Molecular recognition of a DUF86 protein by a helical minibinder

The starting design was a 64-residue minibinder that laid its first and third helices against a largely helical face of its target, a DUF86 domain-containing protein from unclassified Betaproteobacteria. All poses and mutational effects described here come from computed structures, assessed where the two proteins meet, and none was measured.

Target sequence: MVDRDVVLRKSEAIEHHTSRLRDKMPVQAAALEANESLLNDVCFDLLQAVQACIDLAVHACTHEALGVPSSPSTAFALLANHGVIEAPLADRLSRAAGLRNIIVHRYTDLAASKLADAINAGLTDLDDFAAALRARAGTRHAQ

Starting binder sequence: SNSISAMAYVYEKLIKFMDTGDSENPEKLRKFFKDLEEELKKRGATEKQLESFKKFAKKFGVEL

On binder helix 1, Tyr11, Leu14 and Met18 gathered around the target's Leu47, Ile4 rested on its Tyr107, and Asp19 bonded to its Gln51 and Arg100. The binder's loop residue Glu24 paired with target Arg9 and Lys10, while Lys59 and Phe60 of helix 3 covered target Phe44. Each step mutated the template, meaning the best design up to that point.

Step 1. Think of K59L/F60M as a large downgrade to predicted binding. The variant had no reliable pose. On helix 3, Lys59 had formed a salt bridge with target Asp41, and both original residues had packed against Phe44. Losing a charge and an aromatic ring together may have loosened this end of the interface.

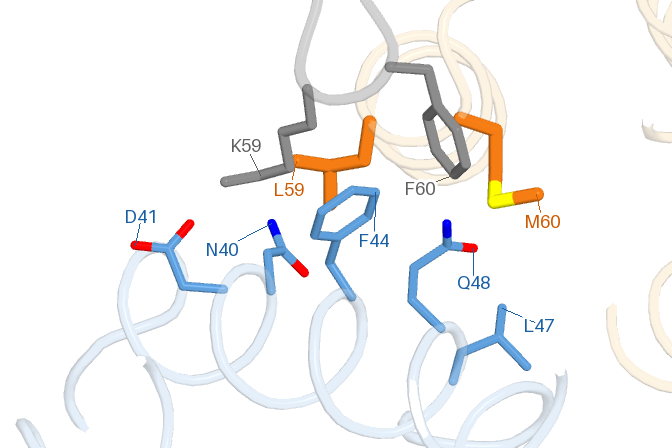
K59L/F60M near target Asp41 and Phe44, with old side chains in gray, new ones in orange and target residues in blue. Dashes in these pictures mark polar contacts in a single prediction; the text counts only contacts that most of the models share.

Step 2. With M7I/E12D introduced, predicted affinity fell sharply, and the model could not place the binder confidently. Met7 and Glu12 had only grazed target Arg106 and Val104, respectively, so their contacts explained little. Aspartate's poor fit in helices might have contributed.

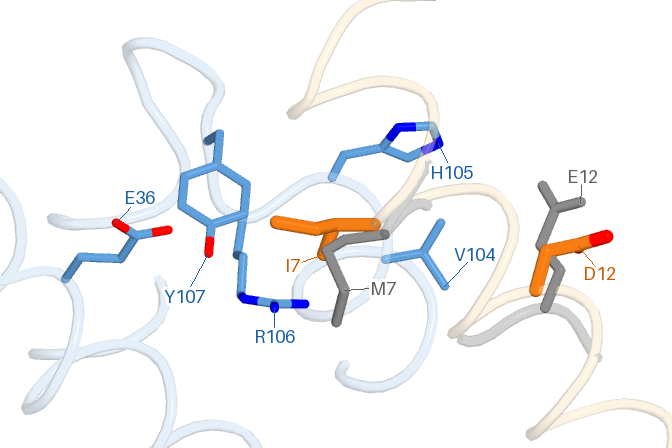
M7I/E12D beside target Val104 and Arg106.

Step 3. Per the model, Y11M/K55R probably impaired recognition. Tyr11 had packed against target Leu47, Ile103, Val104 and Arg106, also hydrogen-bonding to the last. Methionine retained only Val104, although binder Met7 gained contact with Tyr107. Neither residue at position 55 touched the target consistently, making the missing ring the likelier cause. The starting design remained the template.

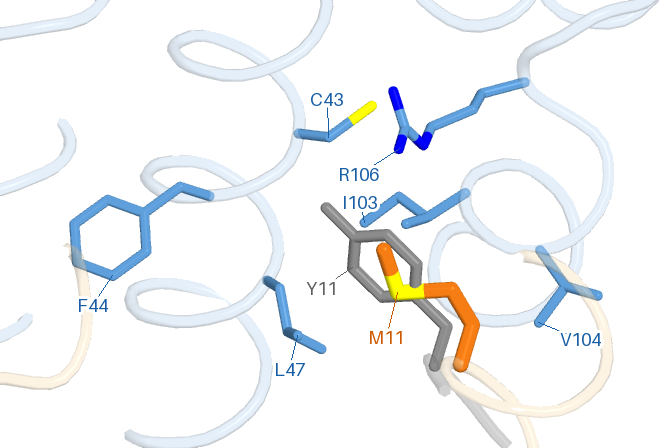
Y11M among target Leu47, Ile103, Val104 and Arg106.

Step 4. Swapping in I4V/I15D was predicted to leave a much weaker binder, with no dependable pose. Ile4 had lain against target Tyr107, and Ile15 against Arg100. Although aspartate can pair with arginine, here it removed a hydrophobic side chain from the binding face of helix 1, a plausible cost.

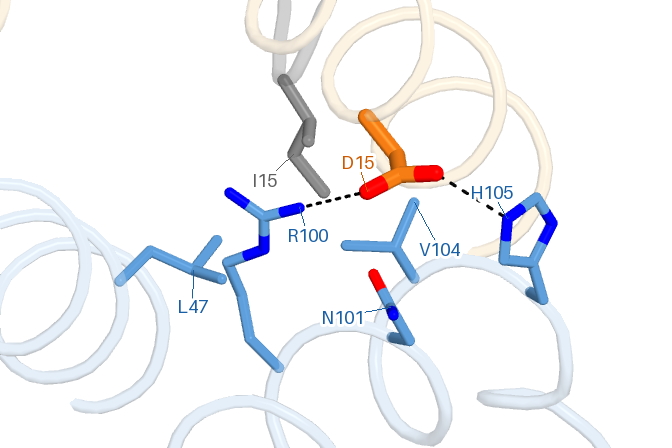
I15D near target Leu47, Arg100 and Val104.

Step 5. The Y11F/E24D variant's modelled engagement with the target intensified. Phe11 gave up the Arg106 hydrogen bond and the Val104 contact, but added Cys43 and Phe44 to its packing against Leu47, Ile103 and Arg106. A ring without a hydroxyl may have suited this mostly nonpolar patch. Asp24 kept the Lys10 salt bridge, lost the one to Arg9 and remained near the like-charged Asp55. Elsewhere, binder Ser3 gained a hydrogen bond to target Glu36, and binder Phe56 met Phe44. The credit could not be divided, and both mutations entered the template.

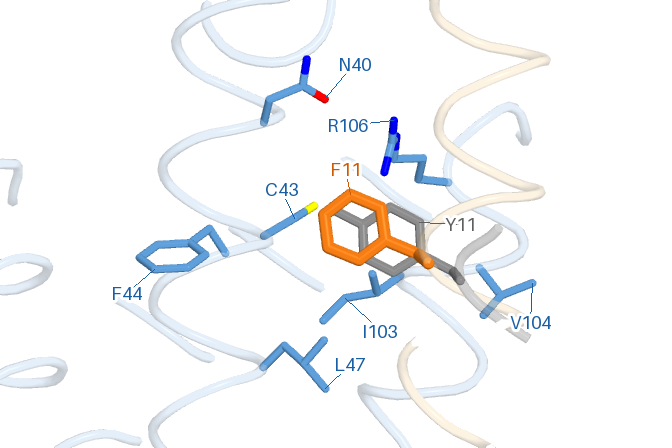
Y11F among target Cys43, Phe44, Leu47 and Ile103.

Step 6. Think of S3N/F60W as a steep downgrade in computed binding. Asn3 lost the hydrogen bond that serine had made to target Glu36. Trp60 stayed on Phe44 and also reached Gln48, but the wider contact brought no net benefit.

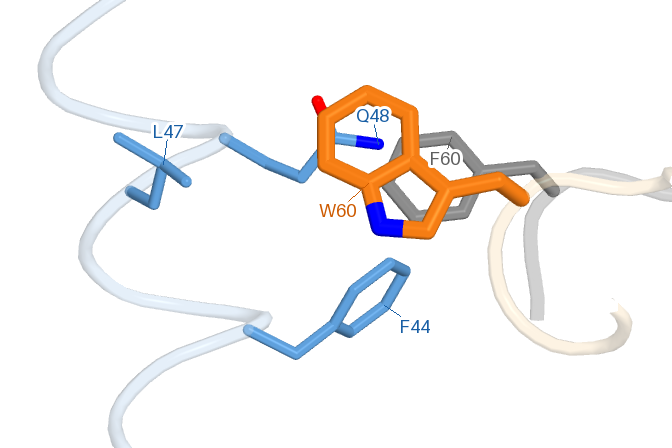
F60W beside target Phe44 and Gln48.

Step 7. With I4S/F60M introduced, predicted affinity held about steady. In the template, Ile4 only brushed target Glu36. Ser4 made backbone hydrogen bonds to Glu36, Arg106 and Tyr107, along with packing and a further hydrogen bond at Tyr107. Met60 preserved the Phe44 contact. Both mutations may have been harmless, or a gain may have offset a loss. Neither was retained.

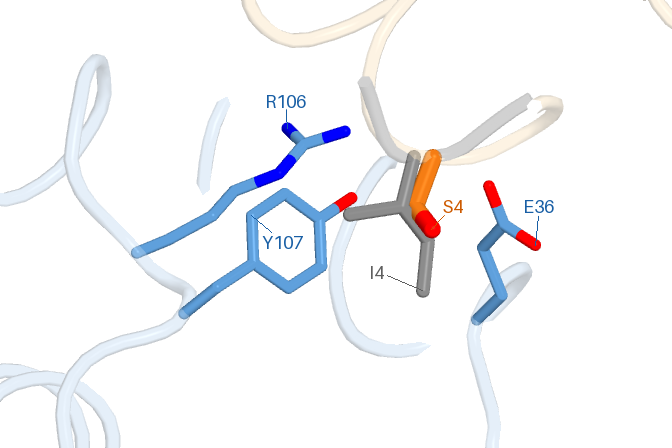
I4S beside target Glu36, Arg106 and Tyr107.

Step 8. Per the model, S3K/F11L probably impaired recognition severely, and no convincing pose emerged. The pair removed the hydroxyl that bonded to target Glu36 and the ring seated among Cys43, Phe44, Leu47 and Ile103. Leucine, though hydrophobic, may have been too small to span that patch.

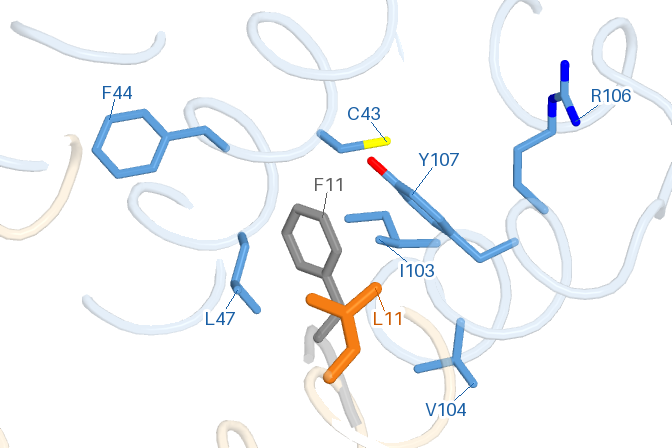
F11L facing target Cys43, Phe44, Leu47 and Ile103.

Step 9. Swapping in I4E/L14D gave a far weaker binder in the prediction, without a trustworthy pose. Ile4 had been just within reach of target Glu36, and Leu14 had packed on Leu47. Repulsion between glutamates and a charge forced against a nonpolar surface were both plausible penalties.

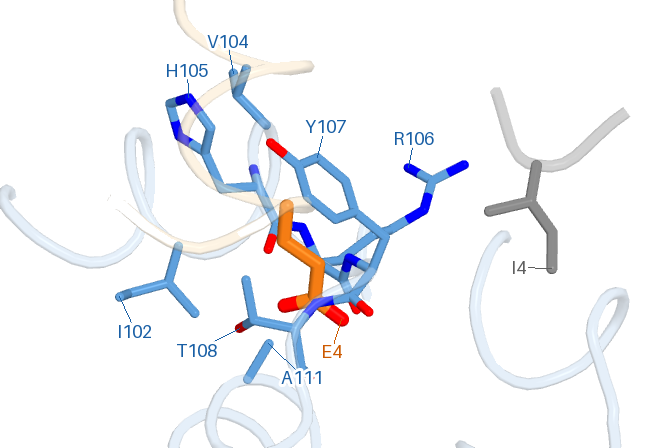
I4E, overlaid on the template's pose, near target Arg106 and Tyr107.

Step 10. The M7L/S23L variant's predicted engagement faded greatly, and its placement became uncertain. Met7 had lightly touched target Asn40 and Arg106, while Ser23, in the loop, had no consistent partner. These contacts did not account for the loss.

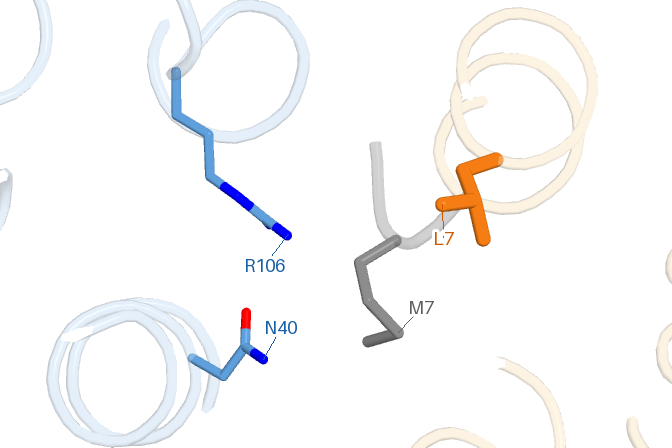
M7L, overlaid on the template's pose, near target Asn40 and Arg106.

Step 11. Think of E12M/F56L as a major downgrade to modelled binding. Met12 still packed on target Val104 and Leu56 on Phe44, while binder Ala8 and Phe60 gained contacts with Val104 and Gln48, respectively. The contacts offered no clear explanation, although leucine could not reproduce a ring-to-ring fit with Phe44.

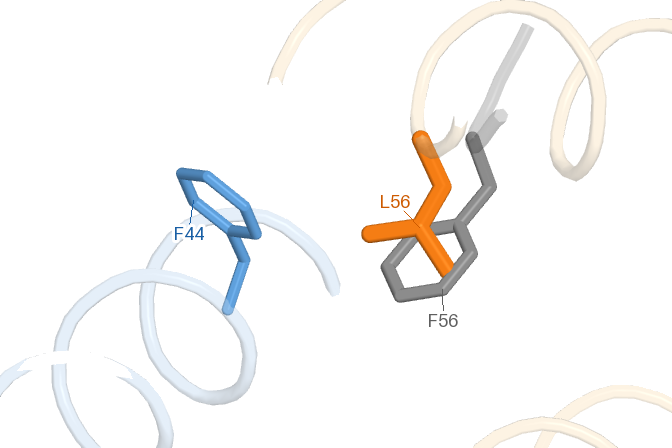
F56L against target Phe44.

Step 12. With S3K/F56W introduced, computed affinity dropped steeply. Lys3 lost the hold on target Glu36 despite its complementary charge. Trp56 extended from Phe44 to Asn40 and Cys43, but binder Leu14 parted from Leu47, suggesting that the larger ring might have displaced helix 1.

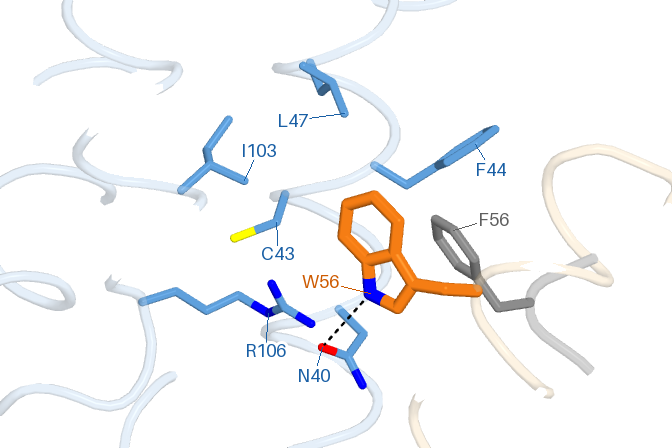
F56W near target Asn40, Cys43 and Phe44.

Step 13. Per the model, I4V/K59L probably weakened recognition. Val4 lost only a marginal contact with target Glu36. Leu59 still packed on Phe44 but could not form the Asp41 salt bridge. Together with step 1, this suggested that lysine's charge mattered, though K59L was never tested alone.

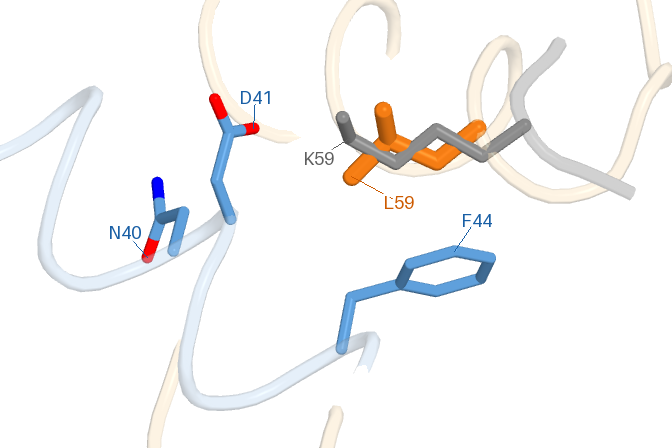
K59L beside target Asp41 and Phe44.

Step 14. Swapping in D24E/K59R was predicted to weaken the binder greatly. Glu24, like aspartate, paired with target Lys10 and lay near Asp55. Arg59 kept the Asp41 and Phe44 contacts but approached the positively charged Arg20, and binder Ser3 lost its bond to Glu36. Conserving both charges was not enough, and the cause remained uncertain.

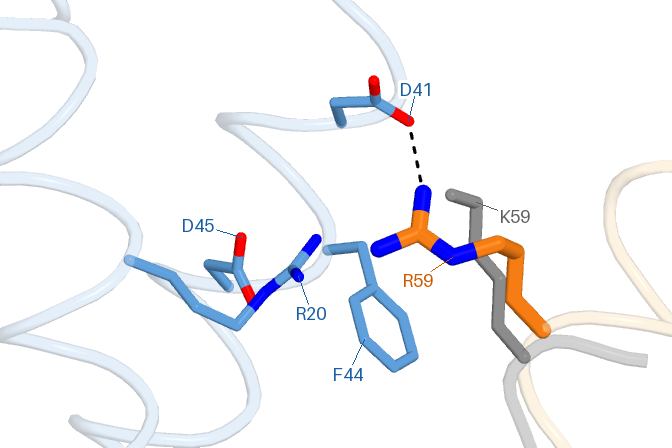
K59R among target Arg20, Asp41 and Phe44.

Step 15. The A8W/F56Y variant's computed engagement faded sharply. Ala8 had merely skimmed target Val104, whereas Trp8 reached Leu39, Cys43 and Ile103. Tyr56 kept Phe44 and added packing on Asn40 and Asp41, with hydrogen bonds to the latter. Binder Lys55 and Phe60 also gained partners in Asp41 and Gln48. Yet Phe11 lost Leu47, so the added bulk may have traded central packing for less useful contacts.

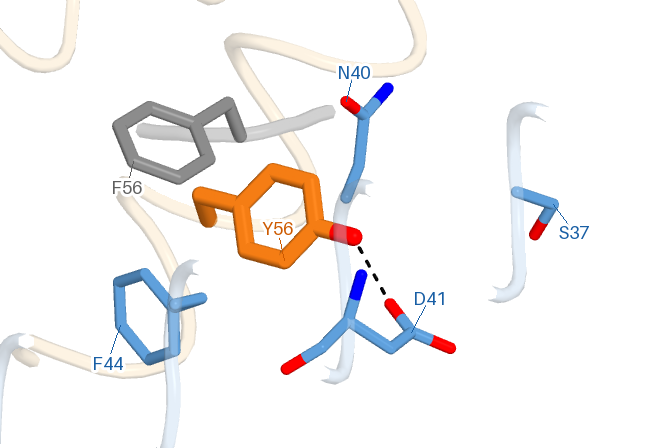
F56Y near target Asn40, Asp41 and Phe44.

Step 16. Think of F11H/I15L as a severe downgrade to expected binding. No secure pose was found. Phe11 and Ile15 had both packed on target Leu47, and Ile15 on Arg100 as well. Histidine's smaller, polar ring probably suited this surface poorly, though the change at position 15 could also have contributed.

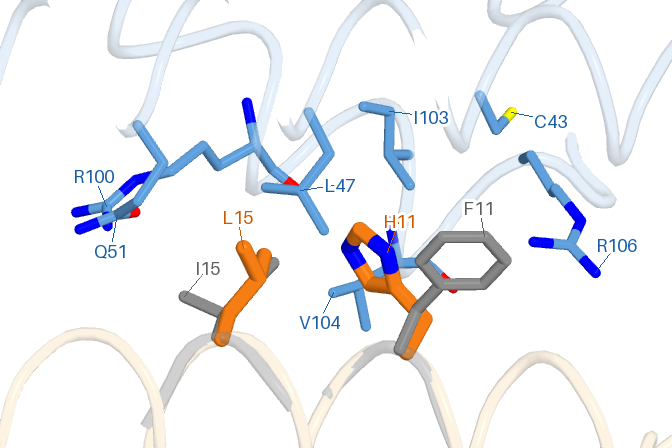
F11H/I15L, overlaid on the template's pose, near target Leu47, Arg100 and Ile103.

Step 17. With F11W/D19F introduced, predicted affinity fell a long way, and the binder could not be positioned reliably. Tryptophan may have overfilled the site that held Phe11. Phenylalanine at position 19 could supply neither aspartate's hydrogen bond to target Gln51 nor its salt bridge to Arg100.

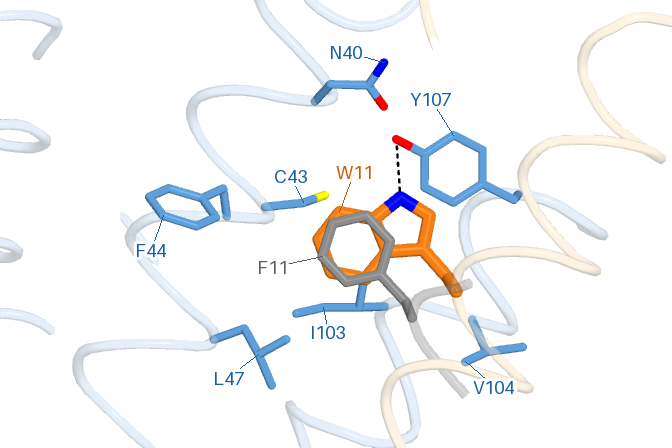
F11W among target Cys43, Phe44, Leu47 and Ile103.

Step 18. Per the model, I4G/S52M probably enhanced recognition. Gly4 replaced isoleucine's glancing contact with backbone hydrogen bonds to target Glu36 and Tyr107. As with serine in step 7, a smaller residue may have let the start of helix 1 approach more closely. On helix 3, Met52 packed against Glu36, where serine had made no lasting contact. Either mutation could have supplied the gain, and both were kept.

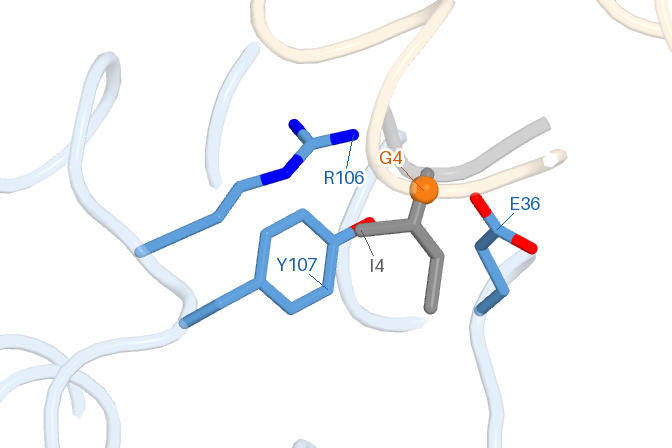
I4G beside target Glu36, Arg106 and Tyr107.

The best design overall carried I4G/Y11F/E24D/S52M. It was predicted to bind far better than the starting design, and its interface was modelled with confidence.

Final binder sequence: SNSGSAMAYVFEKLIKFMDTGDSDNPEKLRKFFKDLEEELKKRGATEKQLEMFKKFAKKFGVEL

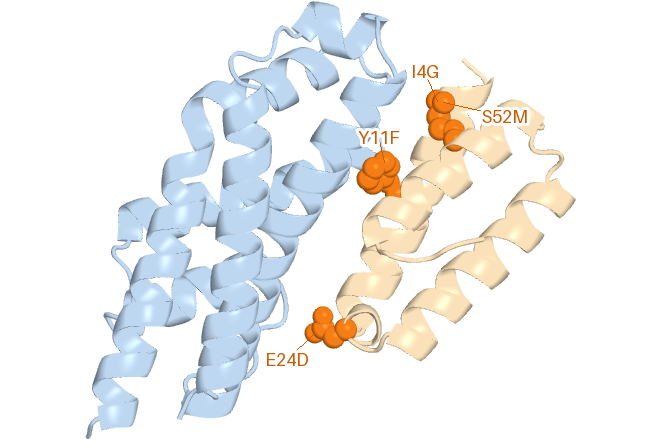
The final complex, with the target in pale blue, the binder in pale orange and the side chains that differ from the start as orange spheres.

For this target, the predictions favored a closely fitted hydrophobic center. Binder Phe11 covered target Cys43, Phe44, Leu47 and Ile103, while Leu14, Ile15 and Met18 surrounded Leu47. Phe56 and Phe60 lay against Phe44, although methionine at position 60 appeared in one neutral pair. At the edge, the favored combination was a very small residue at position 4, with backbone bonds to Glu36 and Tyr107, and a methionine at position 52 reaching Glu36.

Around this center, the predictions favored complementary charges: binder Asp19 for target Arg100 and the neighboring Gln51, Asp24 for Arg9 and Lys10, and Lys59 for Asp41, despite the nearby Arg20. They disfavored variants with aspartate at position 14 or 15, smaller, more polar or bulkier replacements for Phe11, tryptophan at position 8, 56 or 60, or substitutions for Ser3, Met7 or Lys59. Because the mutations came in pairs, these preferences remained inferences for any single position.